Researcher: The target is an HPt domain-containing protein from Bacteroidota: MKTDLTYLKNMSAGNKELVVEMIGIFKTQVEEFVEDMNHLYDTQQYEALGKLAHKAKSSISIMGLNDLATELKSFENMAKAGIEPEKYPAFIARFREETAEAVDELEEVSNNIDIYF

The starting minibinder is: NALEERMEEARRAIQRVYKRLKELRKSGDEALKEIIRNLREEIFSLMIEALEKMEEMYNDDDDDDDDDDDFFFN

A model of the two together, with the target as the first chain:
């Protein structure tokens, strides 16, 4: 699996209902992150885009998406420096694709919570 | 140890906020939607804060950019 549920399991302390709630919150957040990233790019607000990438990194880290977190750190640094903005849409598209895959995994977990927990 | 105590405090805080969220949601009162949304965000923020504290304590002895191989989630 792309996601790692170790941290979420620990912090939920066996509360399956809470795990399902956290997955729902994450799903909403990634939709908003993608929308906001596109908006900040379209309006050339690159420093704010870098700050948003930092916030997104914190959120996906709860779900153990370590490779994506590394990519978001690179994106954050690039955006805050304002370099190579022609590459930013590819980063945003990859973020959208990777989080969509993660959400598919997490929806399976939510729908079958007793198997995973 | 001190890390385990911090994590346990975070778990209790998260459970307390979640219990409040469930109580308000059970009422079905439309006027509470904003408060419910804020409680959902608070739960997530508490998890982020606890994660950051755990990473900070684990990485104090070490520069951190190359620690992802030692931690599954970072």
């Amino acid at each position: 699996m792309k996601t790692d549920l170790t941290y979420l399991k620990n912090m939920s302390a066996g509360n399956k209902e809470l795990v399902v709630e956290m997955i729902g919150i994450f799903k909403t957040q990634v939709e908003e992150f993608v929308e906001d990233m596109n908006h900040l790019y379209d309006t050339q607000q690159y420093e704010a885009l870098g700050k948003l990438a930092h916030k997104a990194k914190s959120s996906i880290s709860i779900m153990g998406l370590n490779d994506l977190a590394t990519e978001l750190k690179s994106f954050e640094n690039m955006a805050k420096a304002g370099i190579e903005p022609e590459k930013y849409p590819a980063f945003i598209a990859r973020f959208r694709e990777e989080t969509a895959e993660a959400v598919d995994e997490l929806e399976e977990v939510s729908n079958n919570i007793d198997i995973y927990f | 140890n001190a890390l385990e105590e911090r994590m346990e405090e975070a778990r209790r805080a998260i459970q307390r906020v979640y219990k409040r969220l469930k109580e308000l949601r059970k009422s079905g009162d439309e006027a509470l939607k904003e408060i419910i949304r804020n409680l959902r965000e608070e739960i997530f923020s508490l998890m982020i804060e606890a994660l950051e504290k755990m990473e900070e304590m684990y990485n104090d002895d070490d520069d951190d950019d190359d620690d992802d191989d030692d931690f599954f989630f970072n």

Modeller: Every structure and binding outcome here comes from prediction, not measurement.

Researcher: Do the binder edits R to Q at position 11 and D to E at position 68 leave the target bound more firmly?

Modeller: No, predicted binding is about as firm, so the starting design remains the template, our best so far. On helix 1, Q11 keeps arginine's contact with target M11 and hydrogen bond to the target N10 backbone, losing only the bond to that residue's side chain. Loop position 68 has no lasting contact either way.

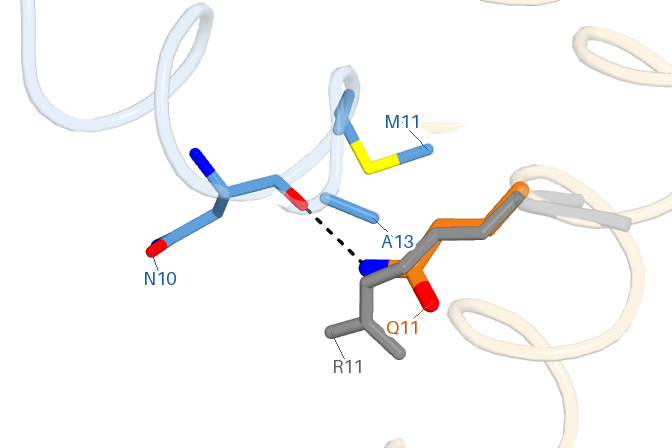
R to Q at position 11, with the old side chain gray, the new one orange, and target N10, M11 and A13 blue. Only one of the repeated predictions is pictured each time, with dashes for its possible hydrogen bonds; some don't hold up in repeat predictions, and the text doesn't count them.

Researcher: Are M to R at position 47 and F to Y at position 72 likely to harm binding?

Modeller: Yes, the predicted harm is large. M47, on helix 2, nestles among target L8, M11, M22 and I62, while loop residue F72 has no regular partner. This candidate cannot be placed reliably. Burying a charge in that greasy patch is a plausible cause, though neither edit is isolated.

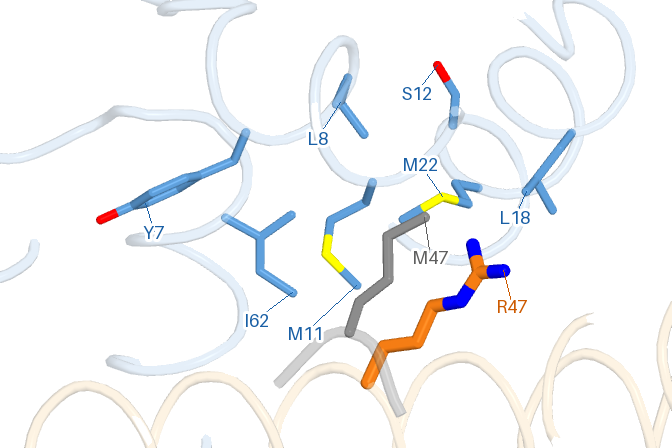
M to R at position 47, with target L8, M11, M22 and I62.

Researcher: Would you expect F to L at both positions 72 and 73 to loosen the hold?

Modeller: No, the modelled hold is essentially unchanged. F73 only grazes target S61 and N66, and neither leucine settles against the target, so there seems little to lose.

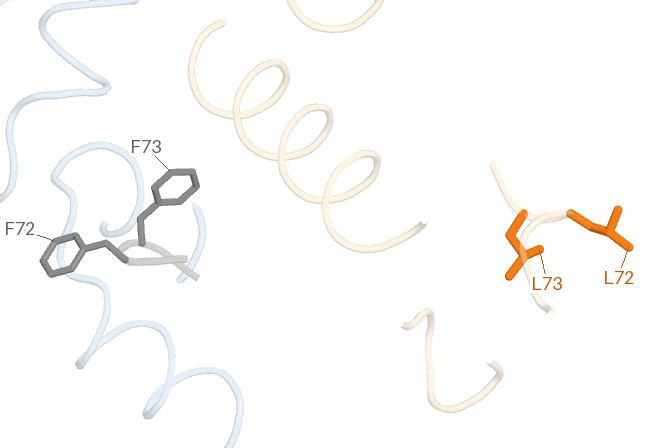
F to L at positions 72 and 73, with the old binder overlaid on the new pose.

Researcher: Is complex formation favoured or disfavoured by R to K at position 25 and M to Y at position 47?

Modeller: Strongly disfavoured, in the prediction. K25 preserves the salt bridge to target E21. Y47 hydrogen-bonds to the backbone of target Y7 and L8, but binder I43 and F44 lose target M22, and binder L51 loses its backbone bond to Y7. The bulky ring may displace its neighbours.

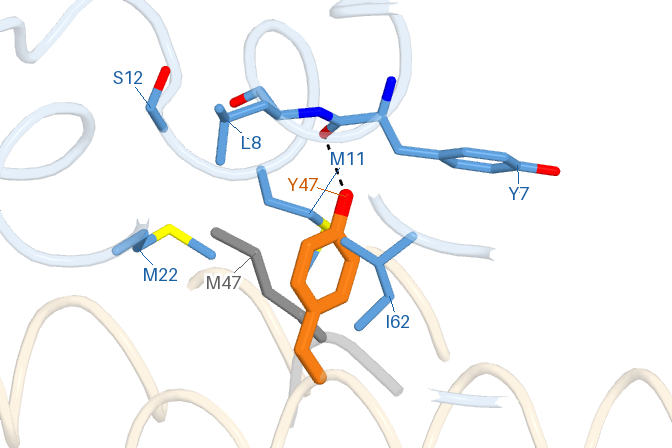
M to Y at position 47, with target Y7, L8, M11 and M22.

Researcher: True or false: R to N at position 11 with K to E at position 22 changes binding very little.

Modeller: True, as computed. N11 only brushes target N10 and M11, and E22 gives up lysine's salt bridge to target E17. Nearby contacts rearrange, with binder I14 moving from target L18 to M11, which may compensate.

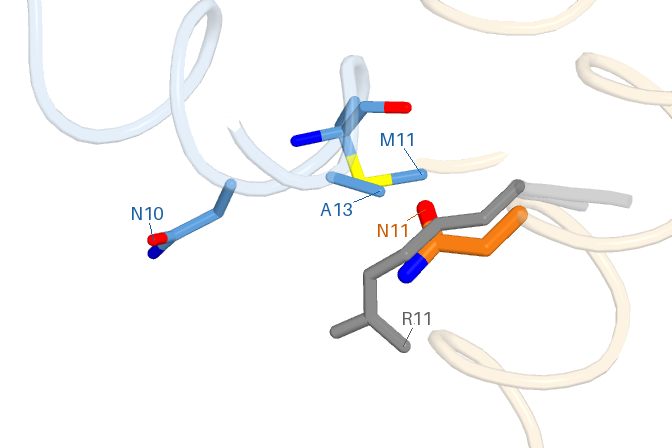
R to N at position 11, with target N10, M11 and A13.

Researcher: I'm curious whether E to Q at position 52 and N to F at position 74 give firmer binding than the template.

Modeller: No, it is predicted to be about as firm. Q52 loses the hydrogen bond to target S58, suggesting that bond is dispensable. Terminal position 74 loses only a glancing contact with target N66.

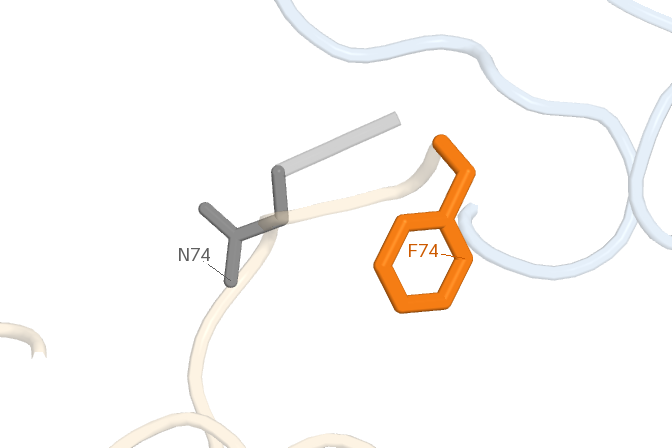
N to F at position 74, with the old binder overlaid on the new pose.

Researcher: Are R to Y at position 11 and R to H at position 25 likely to be harmful?

Modeller: Yes, very harmful by prediction, leaving no dependable binding arrangement. In the template, R11 bonds to target N10 and R25 pairs with target E21. Histidine, shorter and mostly neutral, may fail to replace that salt bridge, or tyrosine may fit poorly.

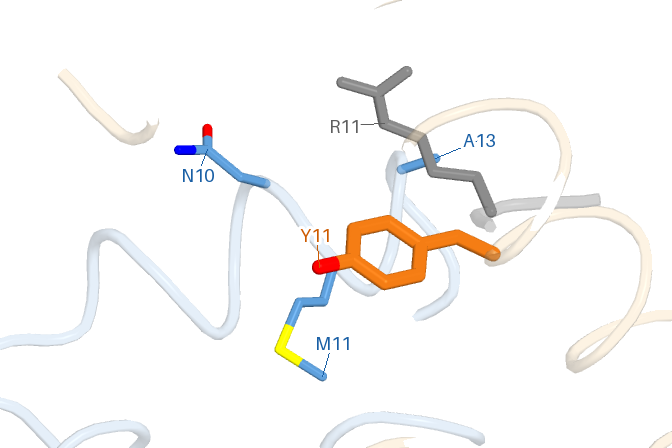
R to Y at position 11, with target N10, M11 and A13.

Researcher: Would R to Q at position 11 and F to Y at position 72 loosen the hold?

Modeller: No, the expected hold is much the same. Q11 again retains target M11 and the N10 backbone bond, while Y72 finds no steady partner. That tolerance points to R47 as the trouble in the earlier candidate carrying Y72.

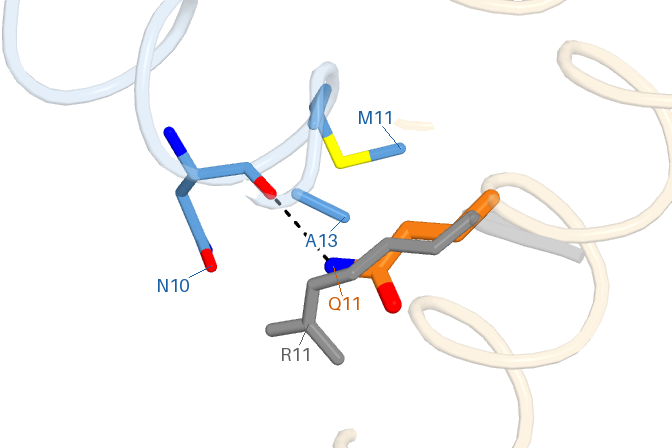
R to Q at position 11, with target N10, M11 and A13.

Researcher: Do D to V at position 68 and F to W at position 73 favour or disfavour the complex?

Modeller: Neither, as modelled. Both new loop residues lack lasting target contacts, so their hydrophobic surface apparently goes unused.

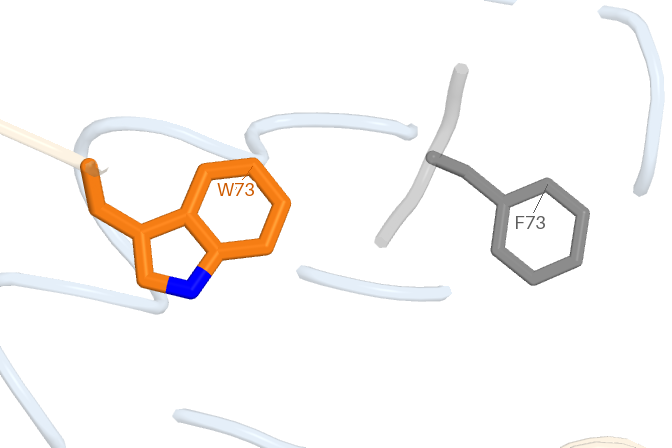
F to W at position 73, with the old binder overlaid on the new pose.

Researcher: True or false: Q to N at position 15 with F to Y at position 73 changes binding very little.

Modeller: True, in the prediction. The shorter asparagine loses glutamine's hydrogen bonds to target N15 and the target S12 backbone, so these seem to add little. Y73 does not engage the target steadily.

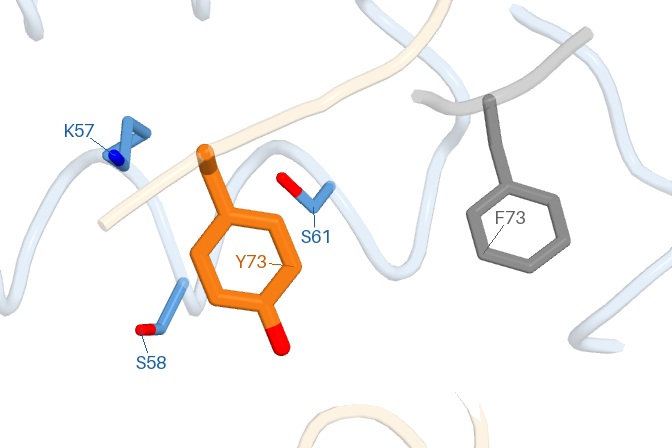
F to Y at position 73, with target K57, S58 and S61 and the old binder overlaid on the new pose.

Researcher: Do Y to R at position 18 and L to I at position 51 leave the target bound more firmly?

Modeller: No, far less firmly, as computed. Y18 lies against target E17, L18 and E21, hydrogen-bonding to E17, while L51 meets target Y7, S61 and I62. Removing the ring or moving leucine's branch could spoil that fit, but the candidate's placement is too uncertain to say which.

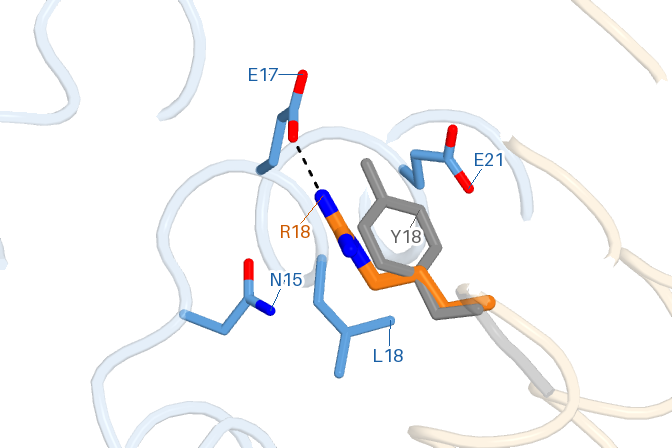
Y to R at position 18, with target E17, L18 and E21.

Researcher: Are R to Q at position 40 and E to D at position 52 likely to harm binding?

Modeller: No, they are predicted to help, and this candidate becomes the template. Q40 replaces the salt bridge to target E21 with a hydrogen bond and stays against target I25. Binder Y18 also gains a bond to E21, while D52 loses the bond to target S58. A smaller, neutral residue may suit the space around E21, but the gain belongs to the pair.

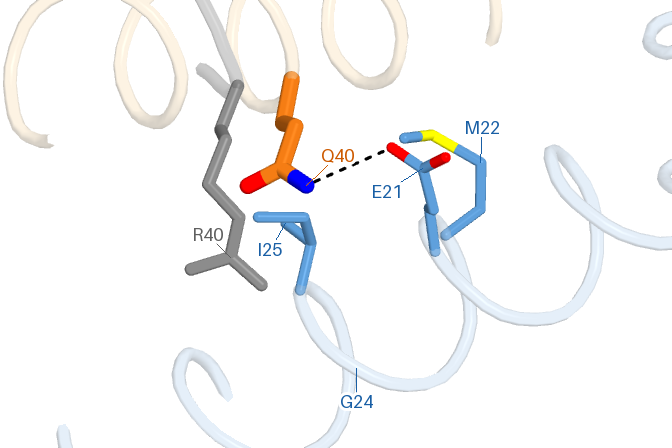
R to Q at position 40, with target E21, M22 and I25.

Researcher: Would you expect E to D at position 41 and A to M at position 50 to loosen the hold?

Modeller: Yes, the modelled hold loosens greatly, with no trustworthy placement. E41 only skims target I25, and A50 sits just within reach of target Y7 and M11. Methionine may be too large for that gap.

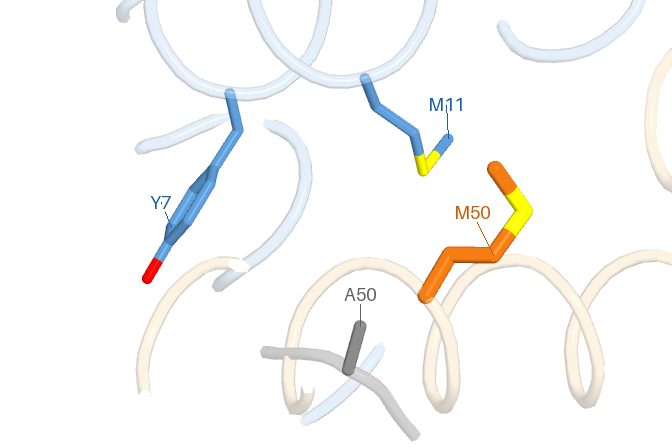
A to M at position 50, with target Y7 and M11.

Researcher: Is the complex favoured or disfavoured by E to D at position 41 with A to N at position 50?

Modeller: Disfavoured in the prediction, though less severely. D41 has no stable contact, while N50 hydrogen-bonds to target Y7 and rests against target M11. Asparagine is thus better tolerated than methionine, but its added contacts don't explain the decline, and D41 may contribute.

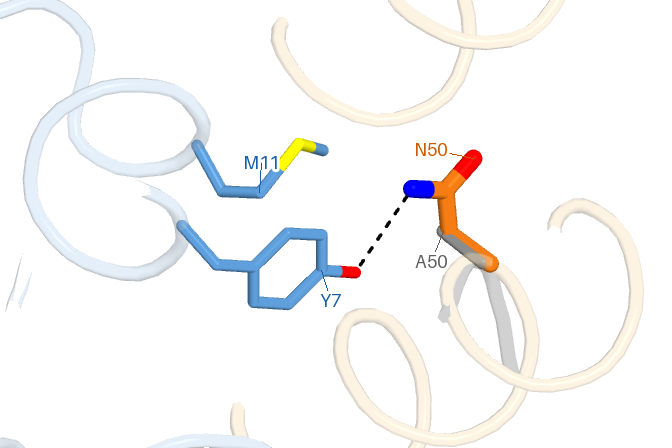
A to N at position 50, with target Y7 and M11.

Researcher: True or false: E to R at position 41 with M to L at position 47 changes binding very little.

Modeller: False; predicted binding improves, and both edits join the template. R41 forms a salt bridge with target E32, which glutamate would tend to repel. L47 keeps the backbone bond to target Y7 and contacts with target M11, M22 and I62, while its packing shifts from target L8 to Y7. Charge matching, a compact hydrophobic fit, or both could be responsible.

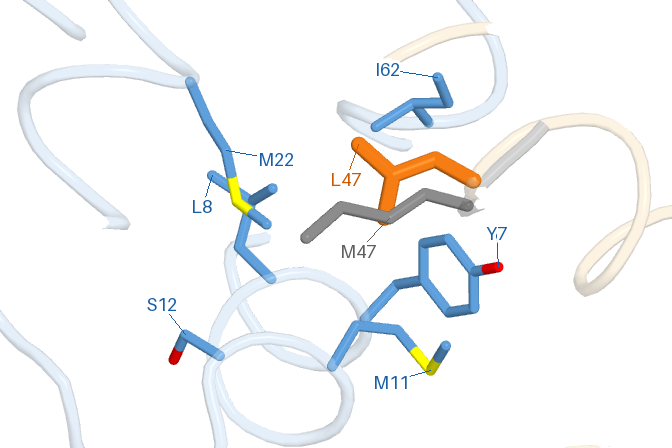
M to L at position 47, with target Y7, M11, M22 and I62.

Researcher: Do R to H at position 11 and R to T at position 37 give firmer binding than this template?

Modeller: No, predicted binding is far weaker, and the binder's position is uncertain. R11 bonds to target N10, while R37 lies against target T28 and pairs with target E32. Threonine cannot make that salt bridge. However, both candidates with a ring at position 11 fare badly, so either edit could matter.

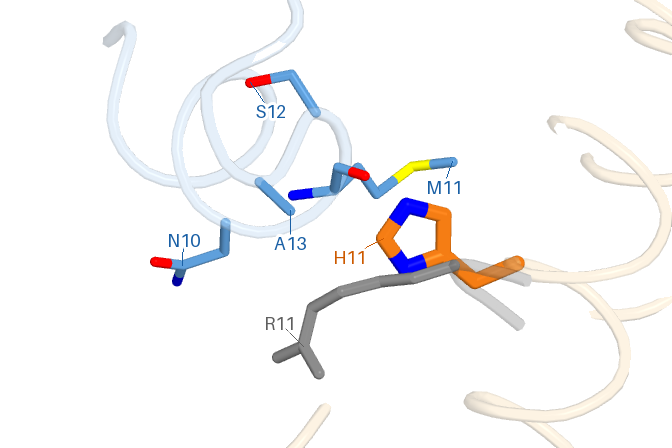
R to H at position 11, with target N10, M11, S12 and A13.

Researcher: Which design is best overall?

Modeller: The one carrying Q40, R41, L47 and D52, with a confidently modelled interface and far better predicted binding than the start: NALEERMEEARRAIQRVYKRLKELRKSGDEALKEIIRNLQREIFSLLIEALDKMEEMYNDDDDDDDDDDDFFFN

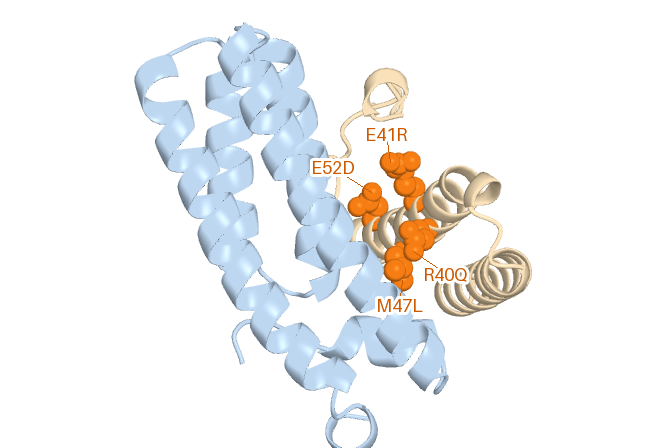
The final complex, with the target pale blue, the binder pale orange and the changed side chains as orange spheres.

Researcher: What does this target want from a binder?

Modeller: The predictions favour a hydrophobic face on helix 2, with F44, L47, I48 and L51 covering target Y7, M11, M22, I25 and I62. Beside it, they favour positive R37 and R41 facing target E32, and neutral, polar Q40 at target E21. On helix 1, aromatic Y18 lies across target E17 and E21, and positive R25 pairs with E21.

The binder's tail tolerates the edits tried on it alone, and positions 11 and 15 accept neutral amides. With the caution that edits come in pairs, the predictions favour keeping position 50 small, retaining Y18, R25, R37 and L51, and avoiding rings at position 11 and arginine or tyrosine at position 47.